Side-chain swaps in a nanobody against a DUF7718 protein

The target is a DUF7718 domain-containing protein from Natrialbaceae.

Target sequence: MKRSFELSEYAGRPYHLVIRGEPDLTDPDEFAVTVYYNDPERGSSIPVARIDTDHGQSHLDKLFLEDAPKEWMDIDLWDAVDYLIDHHPEYARKHRDLTER

Starting nanobody, numbered sequentially along the chain: QVQLVESGGGLAKPGGSLRLSCVATGTIFSIYLMGWYRQAPGKDRELVAEIVIGGVKNYADSVKGRFTISRDDAKNAVYLQMSDLKSEDTAVYYCNIIFREIVGGTTRNYEYWGQGTRVTVSS

Predicted complex (target, then binder):
Amino acid sequence: MKRSFELSEYAGRPYHLVIRGEPDLTDPDEFAVTVYYNDPERGSSIPVARIDTDHGQSHLDKLFLEDAPKEWMDIDLWDAVDYLIDHHPEYARKHRDLTER
Amino acid sequence: QVQLVESGGGLAKPGGSLRLSCVATGTIFSIYLMGWYRQAPGKDRELVAEIVIGGVKNYADSVKGRFTISRDDAKNAVYLQMSDLKSEDTAVYYCNIIFREIVGGTTRNYEYWGQGTRVTVSS
């Protein structure tokens, strides 16, 4: 099951949050929460950060950084949503600073 | 036990306005998601608007610019301000929440639906 939300813009770039959960979004067994933006020149979505359960435990991937290690967390879907909404402006700023050099 | 109390539906003319309210009562630690769905006769239930803890909102394309969702966490309430109403907005509107309960250090999330409130838009 999937849900998408529009986050605030940073420097004219709108960011989005997508939530995926199985079997549903209430208390899923497996989930992913991704912050991304769309690159209209490439026609592709560029992920900035993600919290997911792919490696047997919830973890944060700071995808705006090269080679960032996974940050392991004890967090469910809705706490992960709250976390990424709260931190996305910081991640957007850092990503833009790194790519605008 | 959690209850959802919906109000504010009724009859409106095209171009008119209505405000729907939904108040959640009972044993609730926090509400992560609050939203409005609608079902017109002979159609499937569809999302109208939703708002996440932290204030991030999502709207169906058909209501963008006309409807506004908001929440009041102190009252455990969600509101739908409906403006520039059209006949296509005629439906039963349902409140929906996903909320957390914590019992003995154990976290559980639940989904609840309201009974619905009817909105009729006719000339």

All structures and binding outcomes here are computed predictions, not measurements.

1. Tyr32Leu + Leu33Phe + Asn109Tyr is predicted to impair binding severely. In the starting nanobody, Tyr32 and Leu33 of CDR1 rest against target Trp78, and Tyr32 hydrogen-bonds to target Asp79. Asn109, in CDR3, hydrogen-bonds to the target's Thr26 backbone and to its Asp76. The variant has no reliable docked model, so we cannot tell which swap does the damage, and the starting design remains the parent sequence.

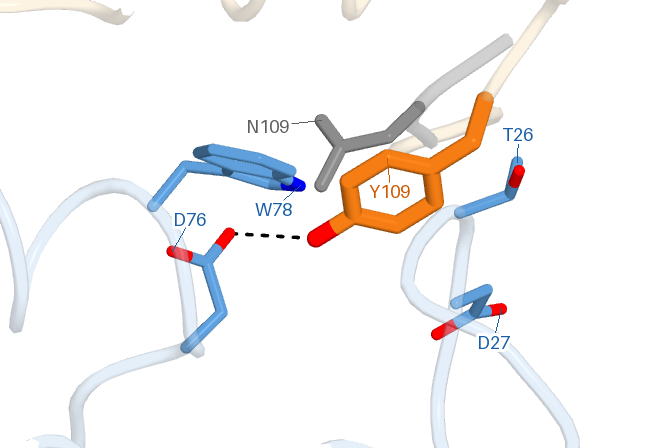
Asn109Tyr with target Thr26, Asp27, Asp76 and Trp78; in the close-ups, the old side chain is gray, the new one orange and the target's residues blue. In every panel, a dashed line is a polar contact in that particular model; some don't hold up in repeat predictions, and the text doesn't count them.

2. The Leu33Glu variant should bind far less tightly than the parent sequence. Leu33 offers a nonpolar surface to the indole of target Trp78, and with glutamate there the model finds no convincing complex. The likely reason is the cost of stripping water from a carboxylate to set it against an aromatic ring.

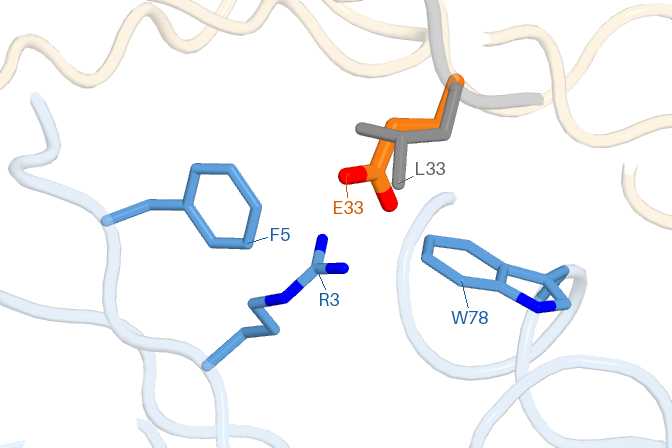
Leu33Glu laid onto the earlier design's pose, with target Arg3, Phe5 and Trp78.

3. With Glu50Tyr + Asn58Ser, the binder is expected to hold the target less firmly. Both positions lie in CDR2, facing the target's N-terminal strand. Tyr50 still lies against target Arg3 and Phe5 and adds a hydrogen bond to the Ser4 backbone, but gives up the glutamate's salt bridge to Arg3. Binder Ser58 preserves the asparagine's contacts, so suspicion falls on the tyrosine, though neither swap is tested alone.

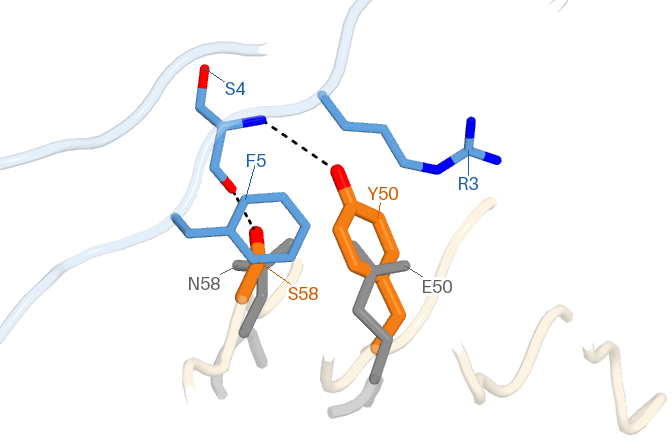
Glu50Tyr + Asn58Ser beside target Arg3, Ser4 and Phe5.

4. When Thr107Ile is introduced, the modeled complex is about as tight as before. Thr107, in CDR3, has no lasting contact with the target, and isoleucine only grazes target Asp76, a poor partner for a hydrocarbon. Binder Glu50 also loses its packing against target Arg3, with no evident net cost. The swap is not kept.

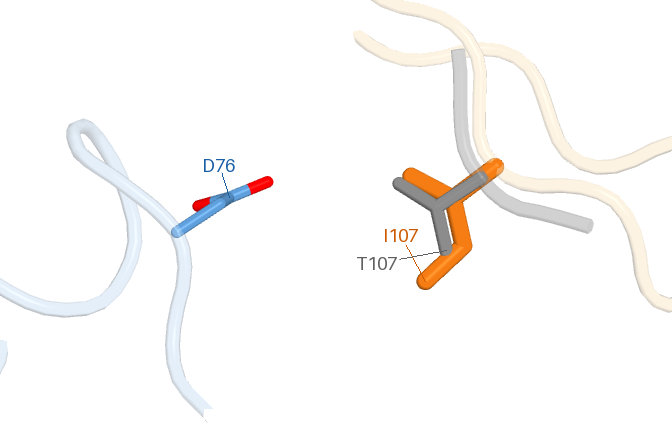
Thr107Ile with target Asp76.

5. Relative to the parent sequence, Glu50Trp + Lys57Leu greatly weakens the predicted association. These CDR2 swaps remove the salt-bridge partner of target Arg3 and a lysine that just brushes target Phe5 and Glu6. No trustworthy arrangement emerges. Tryptophan may be too bulky for position 50, which would fit the tyrosine result, but Lys57Leu could contribute.

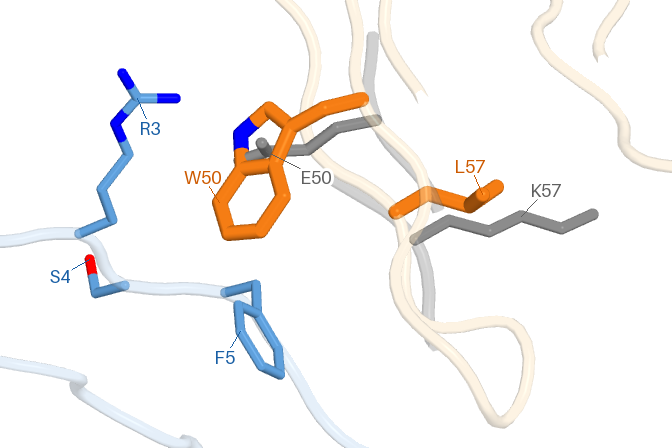
Glu50Trp + Lys57Leu with target Arg3, Ser4 and Phe5.

6. Leu33Phe + Ile53Val impairs computed binding. Phe33 keeps the leucine's contact with target Trp78 and also reaches Arg3, while Val53, in CDR2, sits against target Asp82 as isoleucine does. The contacts do not explain the loss, and reaching more of the target is evidently no guarantee of improvement.

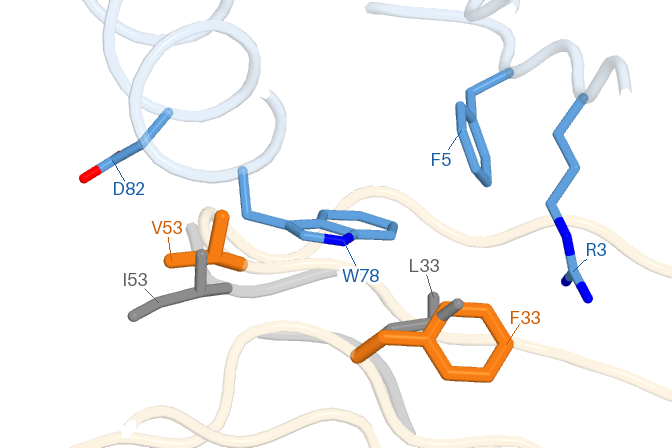
Leu33Phe + Ile53Val among target Arg3, Phe5, Trp78 and Asp82.

7. The Val56Thr + Ile98Phe design should bind less tightly than the parent sequence. Val56, in CDR2, covers a hydrophobic patch of target Phe5, Leu7 and Ile85; the more polar threonine exchanges Ile85 for Glu6. In CDR3, Phe98 adds target Leu25 to the isoleucine's Thr26 and Trp78, but binder Asn109 loses its hydrogen bond to target Thr26 and its packing against Asp27. Either poorer hydrophobic cover or a crowded CDR3 could be responsible.

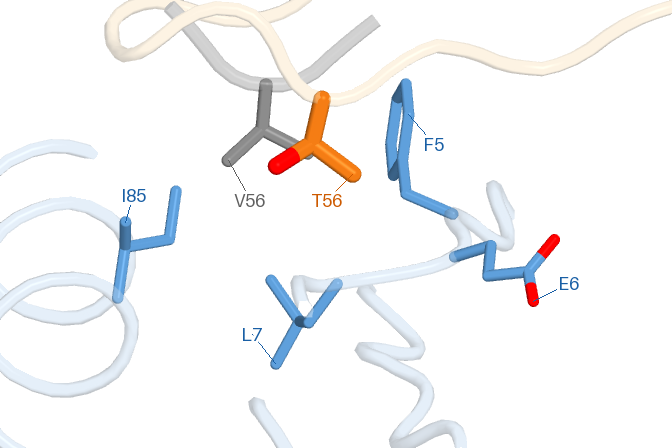
Val56Thr with target Phe5, Glu6, Leu7 and Ile85.

8. With Glu50Leu + Tyr110Leu, the binder is predicted to hold the target more firmly, and this design becomes the parent sequence. Leu50 forgoes the salt bridge but still lies against target Arg3 and Phe5. Position 110, in CDR3, only skims target Thr26 before and after, while binder Ile98 gains contact with target Leu25. Leucine plausibly suits the phenyl ring and the arginine's aliphatic stem without the bulk of an aromatic. The credit cannot be divided between the swaps, but the salt bridge appears dispensable.

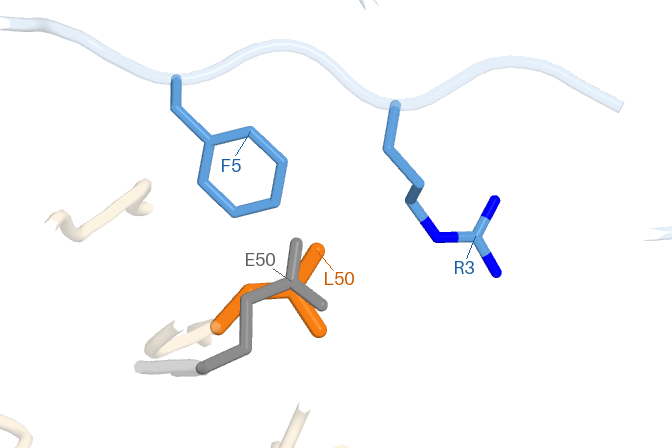
Glu50Leu beside target Arg3 and Phe5.

9. When Ile98Val + Asn109Tyr is introduced, the computed complex is much weaker. In the parent sequence, Ile98 spans target Leu25 and Trp78, and Asn109 hydrogen-bonds to the target's loop at Thr26 and Asp27. The variant cannot be placed with confidence. Shortening one side chain while enlarging the other may spoil the fit of CDR3 against that loop.

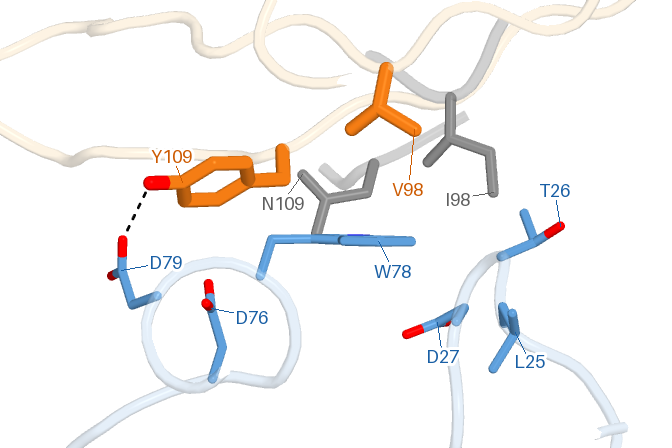
Ile98Val + Asn109Tyr with target Leu25, Thr26, Asp27 and Trp78.

10. Relative to the parent sequence, Asn58Ser + Asn109His strengthens the predicted association, and both swaps carry forward. Ser58 retains the hydrogen bond to the target's Ser4 backbone and the contact with Phe5, though it no longer packs against Ser4. His109 gives up the bond to the target's Thr26 backbone, stays hydrogen-bonded to Asp27 and now reaches Trp78. A small polar ring seems well suited to a site between an aspartate and a tryptophan, although its effect is not isolated.

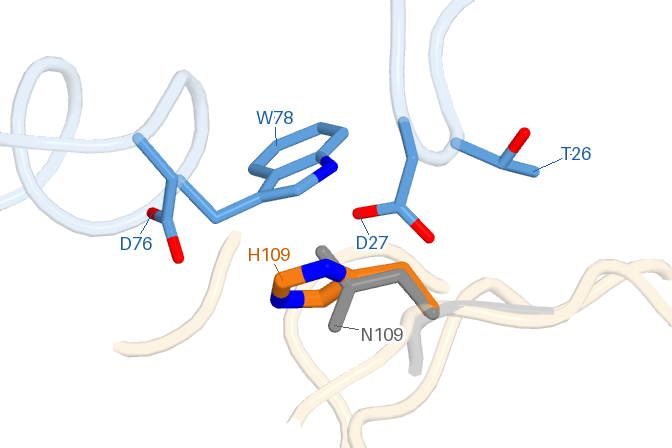
Asn109His with target Thr26, Asp27, Asp76 and Trp78.

11. Tyr32Leu + Ile98Ala sharply impairs predicted binding. Both original side chains lean on target Trp78, with Ile98 also meeting target Leu25, and their smaller replacements yield no dependable model of the complex. The simplest reading is that too much packing has been taken from around the tryptophan.

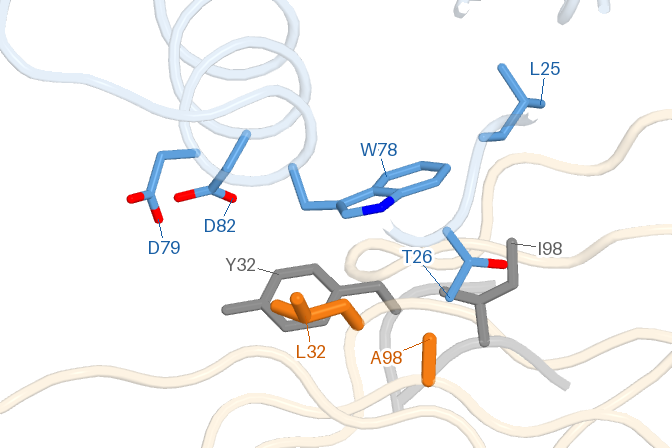
Tyr32Leu + Ile98Ala with target Leu25, Thr26, Trp78 and Asp79.

12. The Ile53Lys + Ser58Trp variant should bind far less tightly than the parent sequence. Ile53 makes only glancing contact with target Asp82 here, while Ser58 sits close against the target strand at Ser4 and Phe5. Lysine could in principle pair with the aspartate, but there is no credible pose to inspect. Tryptophan removes the serine hydroxyl and may not fit so near the backbone.

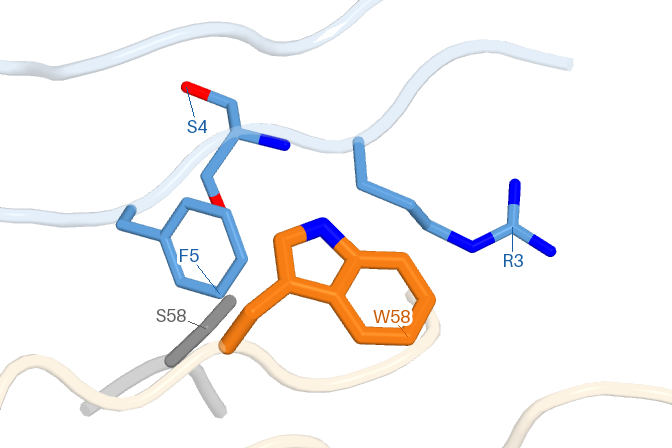
Ser58Trp with target Arg3, Ser4 and Phe5.

13. With Leu50Glu + His109Tyr, the modeled binder holds the target less firmly. Glu50 restores the salt bridge to target Arg3. Tyr109 leaves target Asp27 and hydrogen-bonds to Asp76 instead, while binder Arg100 loses its salt bridge to that same Asp76 and binder Ile98 shifts from target Leu25 to Thr26. The longer ring may be displacing its CDR3 neighbors, though losing Leu50 could matter as much.

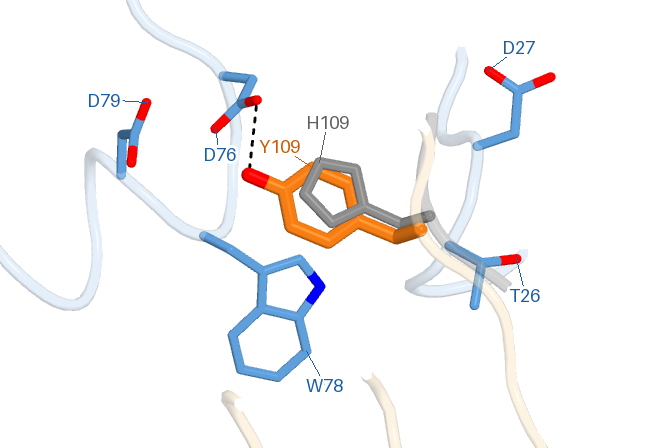
His109Tyr among target Thr26, Asp27, Asp76, Trp78 and Asp79.

14. When Ser58Ala + Arg108Tyr is introduced, the predicted complex is far weaker, and its geometry is uncertain. Alanine lacks the hydroxyl with which Ser58 bonds to the target's Ser4 backbone, so that bond may be important. However, the CDR3 swap also removes a positive charge near target Asp27, which could count even though Arg108 scarcely touches it.

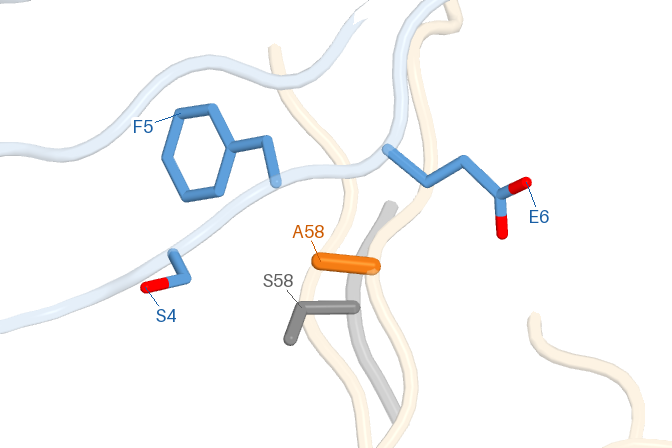
Ser58Ala with target Ser4, Phe5 and Glu6.

15. Relative to the parent sequence, Tyr32Phe strengthens the computed association and is kept. Both rings rest on target Trp78. The tyrosine's original hydrogen bond to target Asp79 is already absent in the parent sequence, so removing the hydroxyl may spare the cost of partly burying an unpaired polar group. That is an inference, since the contacts themselves do not change.

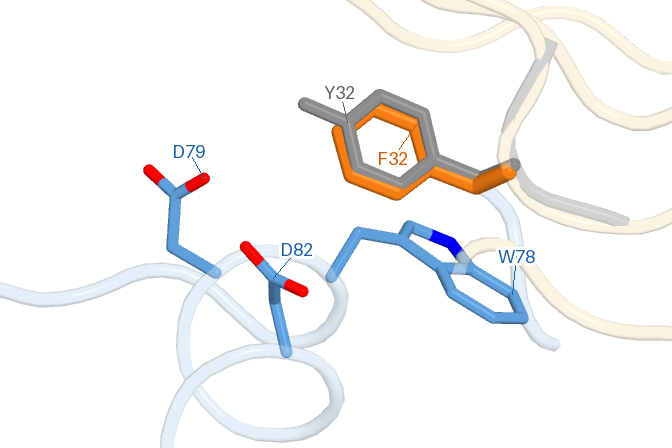
Tyr32Phe with target Trp78, Asp79 and Asp82.

16. Val52Ile + Ile102Val leaves predicted binding essentially where it is. Val52, in CDR2, only just reaches target Phe5, Trp78, Val81 and Ile85, whereas isoleucine settles against Phe5 and Ile85. Position 102, in CDR3, makes no steady contact either way. Binder Lys64 loses a salt bridge to target Glu6, perhaps offsetting the closer packing, and the parent sequence stays unchanged.

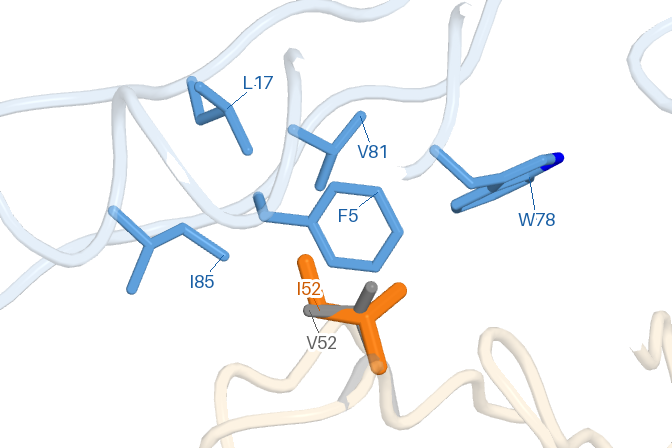
Val52Ile with target Phe5, Leu17, Trp78, Val81 and Ile85.

17. The Ser30Arg + Val52Ile + Ile102Val design should bind more tightly than the parent sequence, which it replaces. It differs from design 16 only by Ser30Arg, so the arginine makes the difference in this background. Where serine has no stable contact, Arg30 extends from CDR1 into a salt bridge with target Asp82, the likely source of the gain. Binder Ile52 meets target Phe5, Trp78 and Ile85, binder Ile53 closes onto target Val81 and Asp82, and binder Val102 remains unengaged. The nanobody's Leu33 and Lys64 lose their respective contacts with target Phe5 and Glu6.

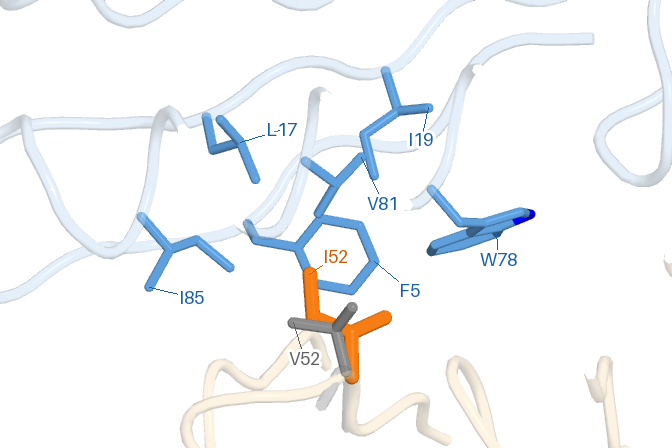
Val52Ile among target Phe5, Leu17, Ile19, Trp78, Val81 and Ile85.

18. With Ile52Lys + Glu111Asn, the binder is expected to hold the target far less firmly. Ile52 sits among target Phe5, Trp78 and Ile85, whereas Glu111, in CDR3, merely brushes target Thr26. Putting a charge into that hydrophobic cluster is the likelier cause, though the swaps are not separated and the model gives no reliable placement.

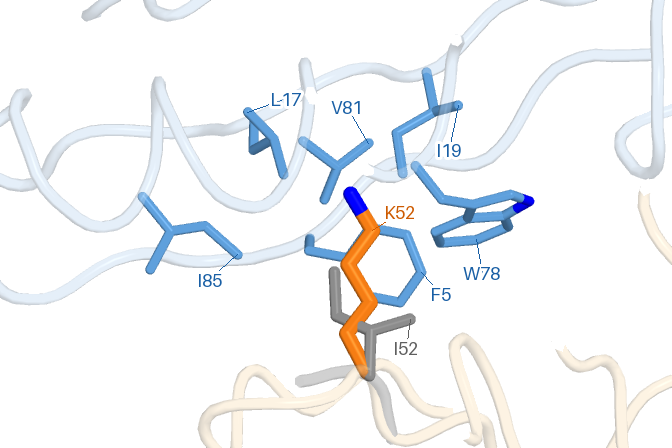
Ile52Lys laid onto the earlier design's pose, with target Phe5, Trp78, Val81 and Ile85.

19. When Ile52Met + Ile98Val is introduced, the modeled complex is weaker. Met52 reaches target Leu17 and Val81 but leaves Ile85, and the shorter Val98 keeps target Trp78 while losing Leu25. Binder Leu33 regains target Phe5, but binder Ile53 comes away from target Val81 and Asp82. The lost packing apparently outweighs the new contacts, and neither swap is kept.

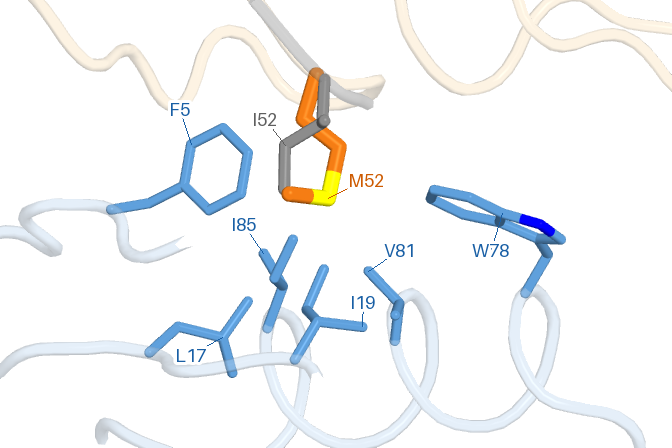
Ile52Met with target Phe5, Leu17, Trp78, Val81 and Ile85.

Design 17 is the best overall, with a confidently modeled interface and far better predicted binding than the start. It carries Ser30Arg + Tyr32Phe + Glu50Leu + Val52Ile + Asn58Ser + Ile102Val + Asn109His + Tyr110Leu.

Final sequence: QVQLVESGGGLAKPGGSLRLSCVATGTIFRIFLMGWYRQAPGKDRELVALIIIGGVKSYADSVKGRFTISRDDAKNAVYLQMSDLKSEDTAVYYCNIIFREVVGGTTRHLEYWGQGTRVTVSS

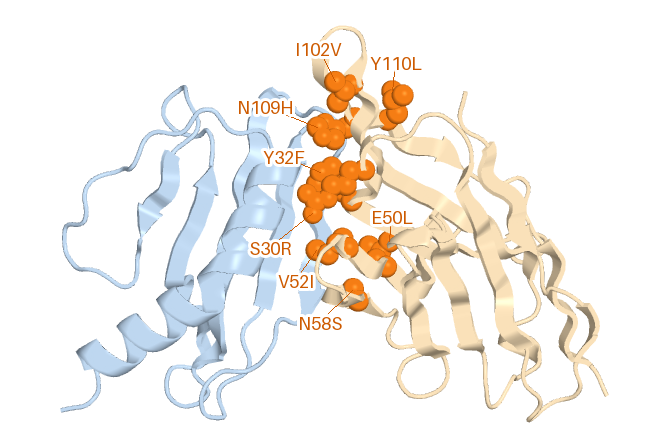
The whole final complex, with the target pale blue, the binder pale orange and the side chains that differ from the start as orange spheres.

Against this target, the predictions favor closely fitted nonpolar side chains around its Trp78 and Phe5. The binder's Phe32, Leu33 and Ile98 surround the tryptophan, while its Leu50, Ile52 and Val56 cover the phenylalanine, the last two also reaching target Ile85.

Around that core they favor specific polar partners. Binder Arg30 pairs with target Asp82, and binder Arg100 with target Asp76 and Asp79. Binder His109 spans target Asp27 and Trp78, and a small hydrogen-bonding residue at 58, serine or asparagine, meets the target's Ser4 backbone. The framework's Tyr37 and Leu47, never varied, contact target Arg3.

The clearest thing to avoid is charge in the core, as with glutamate at binder position 33 and probably lysine at 52. On the weaker evidence of combined swaps, the predictions also disfavor leucine at 32, aromatics at 33 or 50, threonine at 56, alanine or tryptophan at 58, tyrosine at 109, and either shrinking or enlarging Ile98.